# Design review: an antibody Fv against Wallemia tubulin-specific chaperone A

Target, tubulin-specific chaperone A from Wallemia (residues unprefixed): MDYDRQLKIREGVVRRLTKELAMYKEEVEQGEVALSKISDSEDNAEWRRGYQGKLIDESKKLVLDTQQRLSSAEKQLNELRKD

Starting Fv (heavy chain H:, light chain L:, each numbered sequentially): VH: QVQLVQSGAEVKKPGSSVKVSCKASGGTFRLYLLSWVRQAPGQGLEWMGWIRPVSGLTNYAQKFQGRVIITADESSNTAYMELNSLKSEDTAVYYCAKYGGPNDSLYSFFYEEIEDIWGQGTMVTVSS VL: DIVLTQTPLSLPVSLGDQASISCRSSQSLLTYFGYIFLHWYLQKPGQSPKLLIYKVSERASGVPDRFSGSGSGTDFTLKISRVEAEDLGVYFCSQTLYPGSQTFGAGTKLELK

Every structure and every effect on binding described here comes from computation, not experiment.

## 1. H:L57N and H:S105H

H:L57 rests against the target's K54 and E58, while H:S105 touches M23 and hydrogen-bonds to E27. Benchmarked against the starting design, the first baseline, this variant ranks far lower for predicted binding. No reliable pose emerges, so lost nonpolar contact and crowding near E27 are only possible explanations.

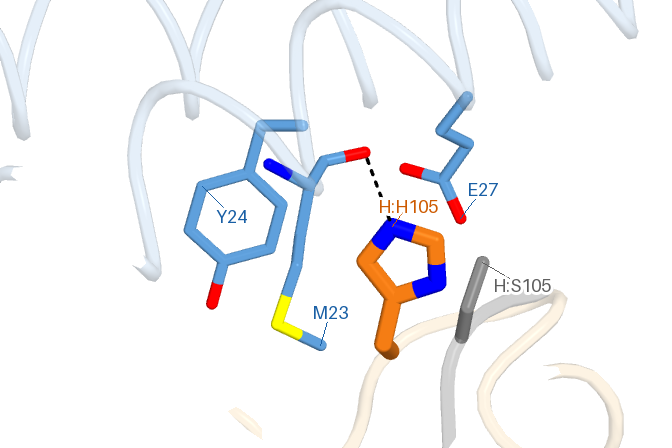
H:S105H, with the old side chain gray, the new one orange, and target residues M23, Y24 and E27 blue. In every panel, a dashed line is a polar contact in that particular model; a bond that most other predictions lack is treated as absent in the text.

## 2. H:D104H and H:Y111I

H:D104 grazes M23, and H:Y111 lies against Q30 and hydrogen-bonds to it. Computed scoring places the pair above the baseline, and both edits carry forward. H:H104 only brushes M23 and E27, H:I111 makes no lasting contact, and H:S105 loses its bond to E27. The contacts do not explain the gain, though removing a negative charge near E27 may help.

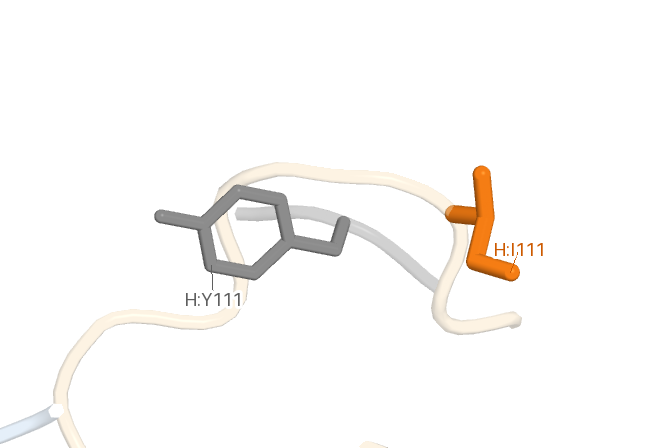
H:Y111I, with the old binder overlaid on the new pose and no target residue close enough to draw.

## 3. H:L57F, L:F37L, L:E58D and L:S101N

H:L57 contacts K54 and E58; the three light-chain residues have no stable target contact. For predicted binding, the set is beneficial and becomes the baseline.

H:F57 spans Y51, K54, L55 and E58, and L:N101 meets Y51. H:W50 gains a hydrogen bond to Y51, L:Y98 trades its R48 bond for contact with W47, and H:L31 leaves E20. The aromatic ring plausibly covers this helix face better than leucine, but no edit is isolated.

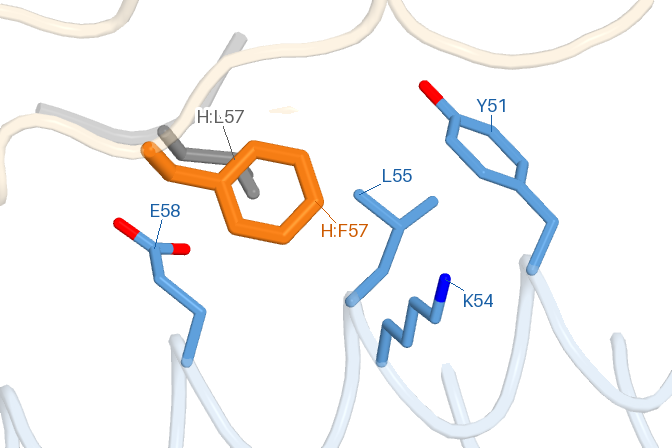
H:L57F beside Y51, K54, L55 and E58.

## 4. H:N59Y and L:G100I

H:N59 sits against Y51, which L:G100 scarcely reaches. Were the binder to take on both edits, the expected result would be a loss of binding. Neither larger side chain finds a new partner, while H:W50 loses its Y51 bond, H:F57 its Y51 contact and H:S55 its packing against E58. The added bulk may disturb its neighbours.

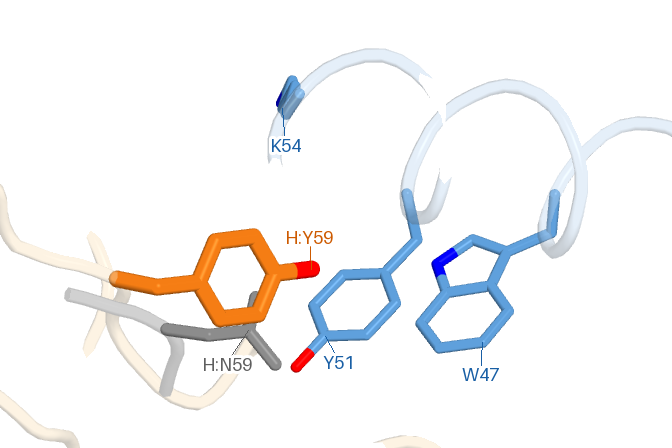
H:N59Y with W47, Y51 and K54.

## 5. H:R52M and H:S105H

H:R52 forms a salt bridge with E27; H:S105 touches M23 and, in this baseline, again bonds to E27. With these edits under evaluation, the Fv is modelled as a far looser binder than the baseline. It cannot be placed with confidence. Methionine cannot keep the salt bridge, but H:S105H also appears in variant 1, so either edit could be responsible.

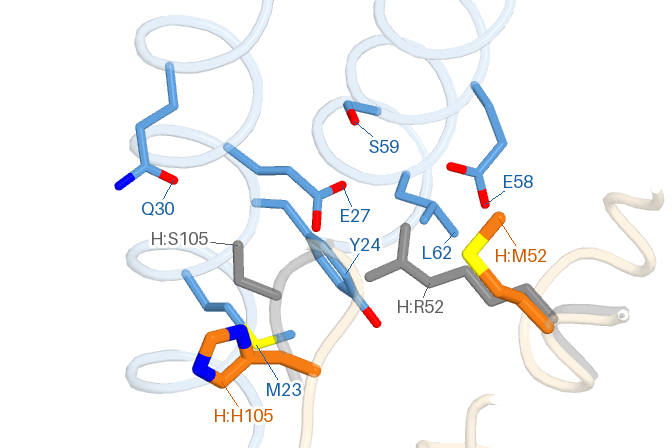
H:R52M and H:S105H overlaid on the earlier pose, near M23, E27, E58 and L62.

## 6. H:N59P and L:G100Y

H:N59 contacts Y51, and L:G100 just brushes it. In summary, the prediction for this pair is a setback. L:Y100 reaches W47, Y51 and L55 and hydrogen-bonds to R48, and H:P59 still touches Y51. Yet the H:W50 bond and H:F57 contact with Y51 disappear, as in variant 4. Those losses, or backbone strain from proline, may outweigh the added contacts.

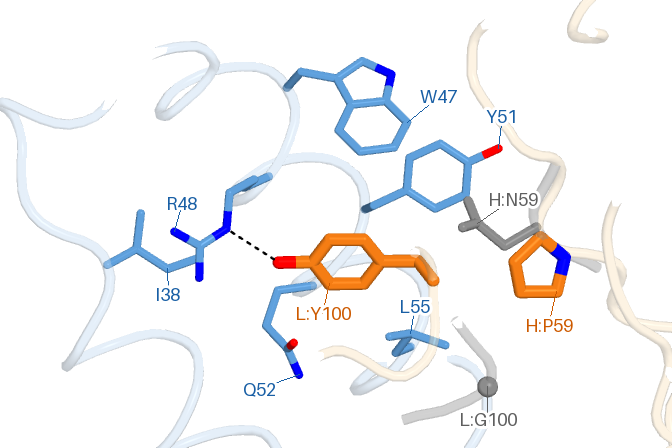
L:G100Y and H:N59P near W47, R48, Y51 and L55, with the old binder overlaid on the new pose.

## 7. H:Y107Q and L:Y32L

H:Y107 lies across E27, Q30 and G31 and hydrogen-bonds to Q52; L:Y32 covers V33, A34 and K37. Set against the baseline, the variant ranks far lower for predicted binding. H:Q107 bonds instead to S59 and the L55 backbone, L:L32 misses V33, and H:L106 stops packing against E27. Glycine leaves room on a helix for a flat ring, so uncovering G31 may be part of the cost.

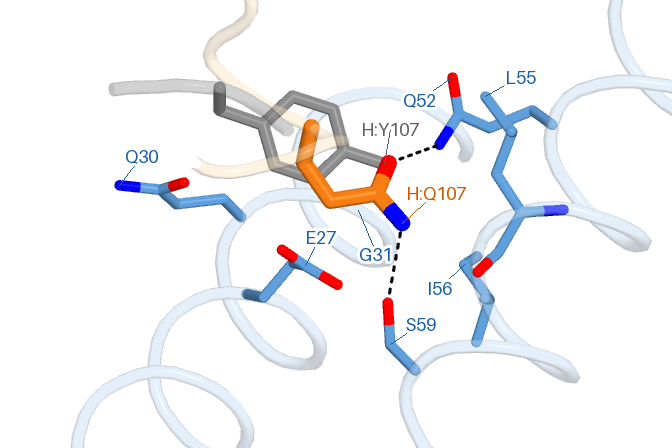
H:Y107Q with E27, Q30, G31, Q52, L55 and S59.

## 8. H:R52K and H:S55Y

H:R52 pairs with E27, and H:S55 touches and hydrogen-bonds to E58. Computed scoring puts these edits far below the baseline. Lysine keeps the salt bridge, but H:Y55 reaches along the helix to K61, L62 and D65, bonding to the last. H:F57 leaves Y51, K54 and L55 and picks up K61. The bulky tyrosine may displace the loop, though lysine could also contribute.

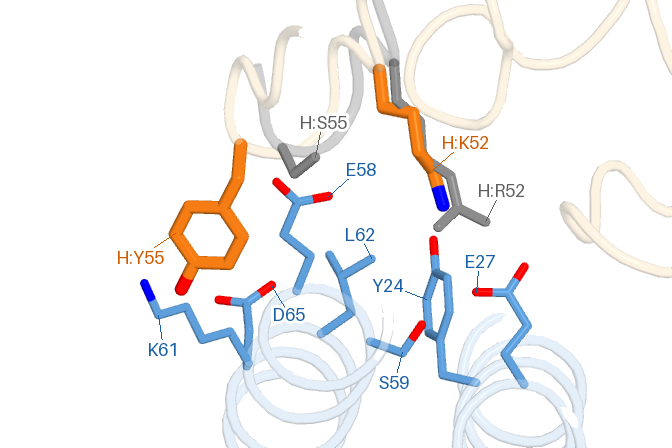
H:R52K and H:S55Y with E27, E58, K61, L62 and D65.

## 9. H:N59Q and L:Y32F

H:N59 touches Y51, and L:Y32 lies over V33, A34 and K37. For predicted binding, the pair is essentially inconsequential, and the baseline stays. Both new residues keep the same partners, suggesting that the ring of L:Y32 matters more than its hydroxyl on this largely nonpolar patch.

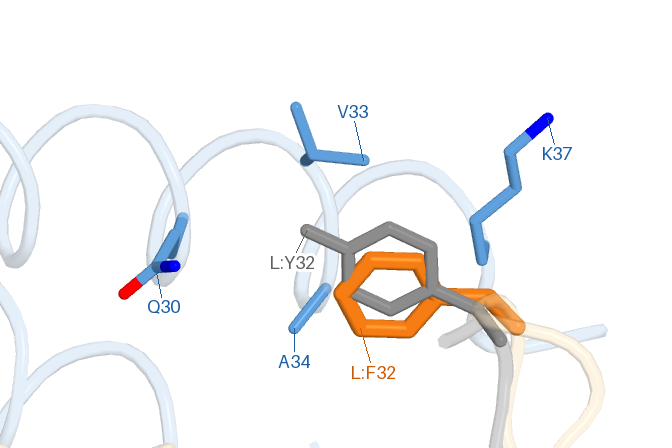
L:Y32F beside Q30, V33, A34 and K37.

## 10. H:R52F and L:Y32W

H:R52 supplies the salt bridge to E27, while L:Y32 meets V33, A34 and K37. Were the binder to adopt these edits, the predicted result would be a large loss of binding. There is no dependable pose to inspect. Phenylalanine cannot offset the charge of E27, a plausible cause, although the tryptophan's share is unknown.

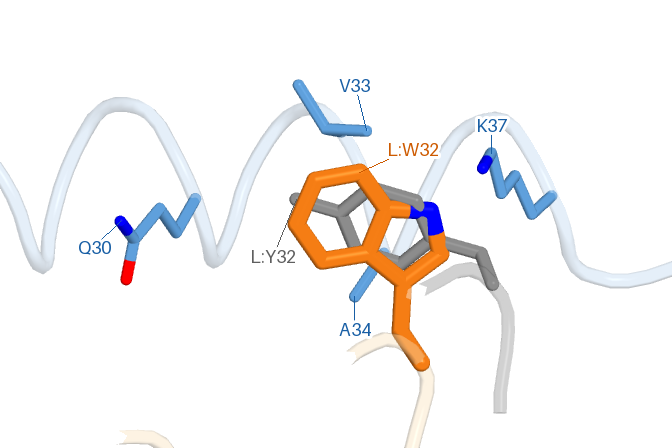
L:Y32W with Q30, V33, A34 and K37.

## 11. H:N59Q and H:Y107F

H:N59 contacts Y51; H:Y107 covers E27, Q30 and G31 and bonds to Q52. Evaluated together, the edits give a binder predicted to be about as tight as the baseline, and neither is kept. H:Q59 stays on Y51, while H:F107 retains only Q30. The Q52 bond therefore looks dispensable, though new contacts, including a bond from L:Y32 to Q30, may compensate.

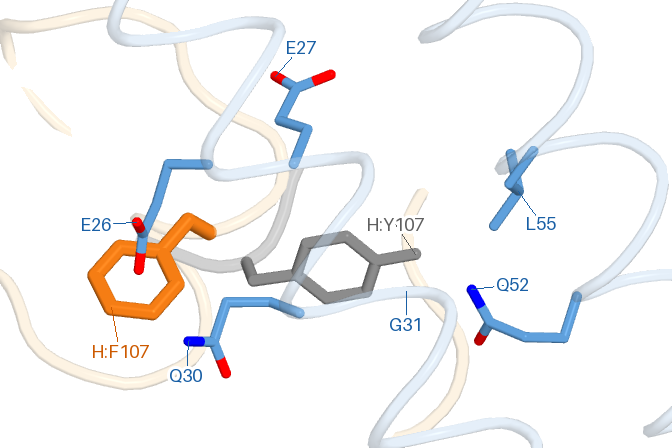
H:Y107F with E27, Q30, G31 and Q52.

## 12. H:N59R, H:S105G, L:Y32W and L:Y98F

H:N59 touches Y51, and H:S105 meets M23 and bonds to E27. L:Y32 covers V33, A34 and K37, while L:Y98 rests on W47 and R48 and bonds to N44. The computed verdict on this set is a setback.

H:R59 keeps Y51 and L:W32 adds Q30, but H:G105 hardly reaches the target and L:F98 lacks the N44 bond. H:F57 and L:N101 also lose their packing against Y51. Removing two hydrogen-bonding hydroxyls may contribute, but the edits cannot be separated.

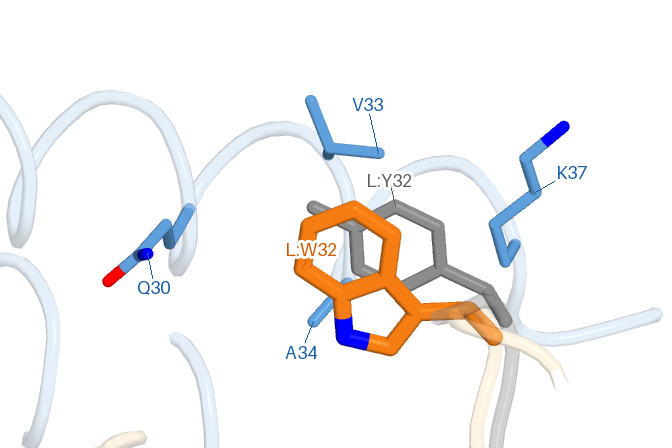
L:Y32W near Q30, V33, A34 and K37.

## 13. H:F57G, H:Y107T, L:Y32W and L:Y98V

H:F57 covers Y51, K54, L55 and E58, and H:Y107 engages E27, Q30, G31 and Q52. L:Y32 meets V33, A34 and K37, and L:Y98 meets N44, W47 and R48. Compared with the baseline, the variant ranks far lower for modelled binding. Its placement is uncertain; stripping three interface rings at once probably removes too much packing surface.

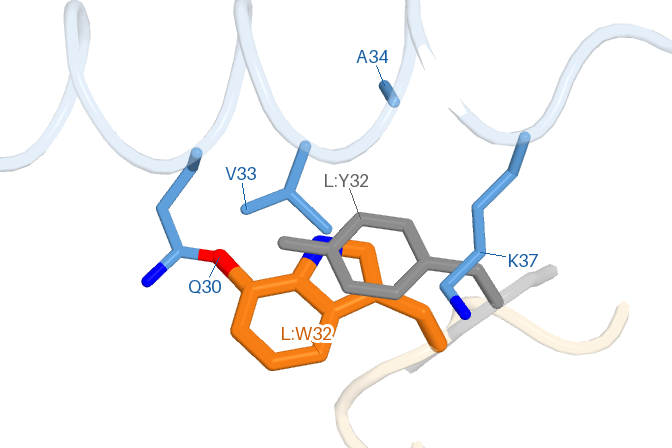
L:Y32W alongside Q30, V33, A34 and K37.

## 14. H:R52L and L:P99W

H:R52 pairs with E27; L:P99 touches L55 and hydrogen-bonds to Y51 through its backbone. Scoring places the pair far below the baseline in predicted binding. No trustworthy pose results. Leucine removes the positive charge, and tryptophan in place of a compact, rigid proline may reshape the light-chain loop.

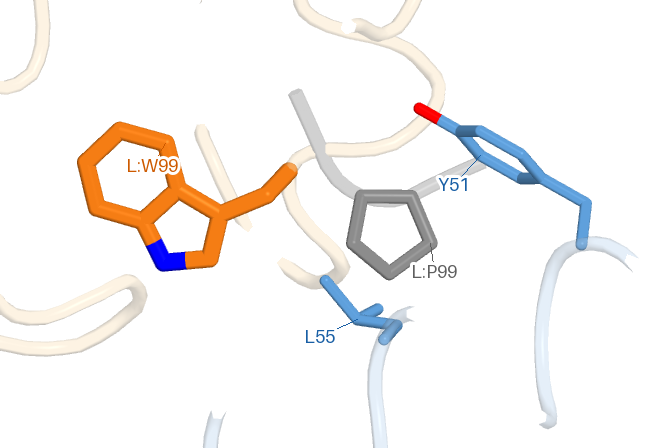
L:P99W beside Y51 and L55.

## 15. H:E113G and L:T96N

Neither H:E113 nor L:T96 contacts the target consistently. For predicted binding, the edits are beneficial, and both join the baseline. The new residues also lack steady contacts, but H:N103 and H:H104 now settle against M23, and H:N59 hydrogen-bonds to Y51. The effect is presumably indirect, through loop shape or reduced negative charge.

The H:W50 bond to Y51 is lost, as is packing of H:F57 on Y51 and H:S55 on E58. Such losses alone therefore seem insufficient to explain variants 4 and 6.

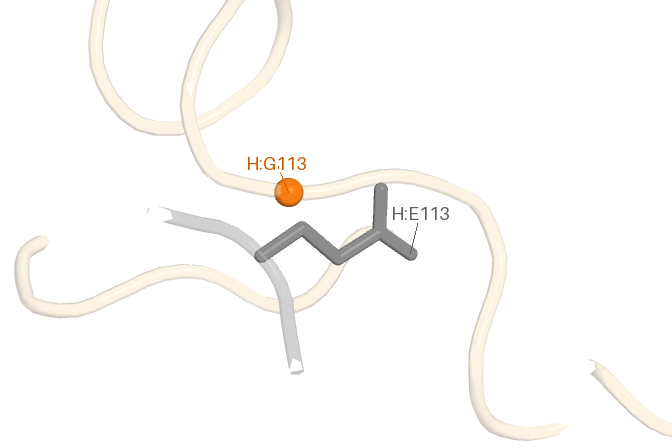
H:E113G, with no target residue close enough to draw.

## 16. H:H104D and L:Q102G

H:H104 rests on M23, while L:Q102 has no lasting target contact. Were the binder to take on both edits, a large loss of binding would be expected. H:D104 and H:N103 come away from M23, and L:N101 loses a hydrogen bond to Y51. Together with variant 2, this suggests that aspartate is unwelcome near E27, although neither variant tests it alone.

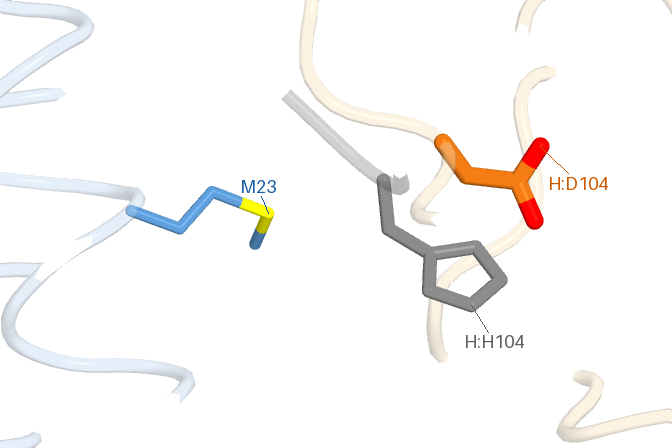
H:H104D with M23.

## The resulting design

The best design is variant 15: VH: QVQLVQSGAEVKKPGSSVKVSCKASGGTFRLYLLSWVRQAPGQGLEWMGWIRPVSGFTNYAQKFQGRVIITADESSNTAYMELNSLKSEDTAVYYCAKYGGPNHSLYSFFIEGIEDIWGQGTMVTVSS VL: DIVLTQTPLSLPVSLGDQASISCRSSQSLLTYFGYILLHWYLQKPGQSPKLLIYKVSDRASGVPDRFSGSGSGTDFTLKISRVEAEDLGVYFCSQNLYPGNQTFGAGTKLELK

It carries H:L57F, H:D104H, H:Y111I, H:E113G, L:F37L, L:E58D, L:T96N and L:S101N. Its predicted binding is far better than the starting design's, and its interface is modelled with confidence.

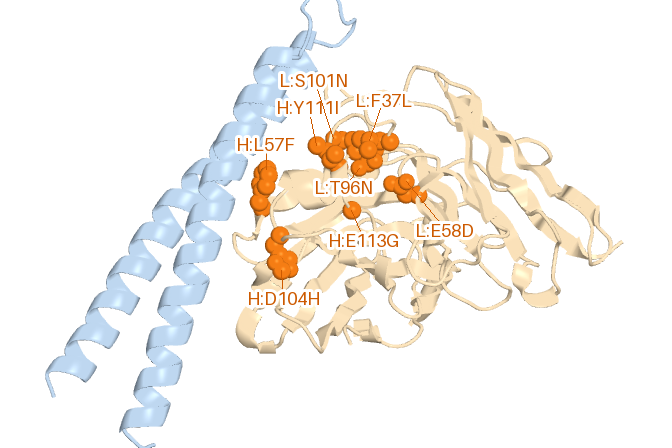
The final complex, with the target pale blue, the binder pale orange and side chains that differ from the start as orange spheres.

## What this target wants from a binder

The predictions favor positive and hydrogen-bonding groups facing the target's glutamates: H:R30 at E20, H:R52 and the H:L106 backbone at E27, and a small H:S55 at E58. Every variant replacing H:R52 fares far worse, though always alongside another edit. Near M23, they favor histidine over aspartate at H:104 and serine at H:105.

They also favor rings lying on the helices: H:F57 over K54, L55 and E58, H:Y107 over E27, Q30 and G31, L:Y32 over V33, A34 and K37, and L:Y98 against W47 and R48. Phenylalanine appears acceptable at H:107 or L:32. Nonpolar H:W50 and H:L106 cover L55, while Y51 suits the L:P99 backbone and modest amides at H:59 and L:101.

The modelled results argue against stripping those rings, adding acid to the heavy chain's third loop, or placing bulky side chains at H:55, H:59, H:105, L:99 or L:100. Because every variant combines edits, each of these preferences remains an inference.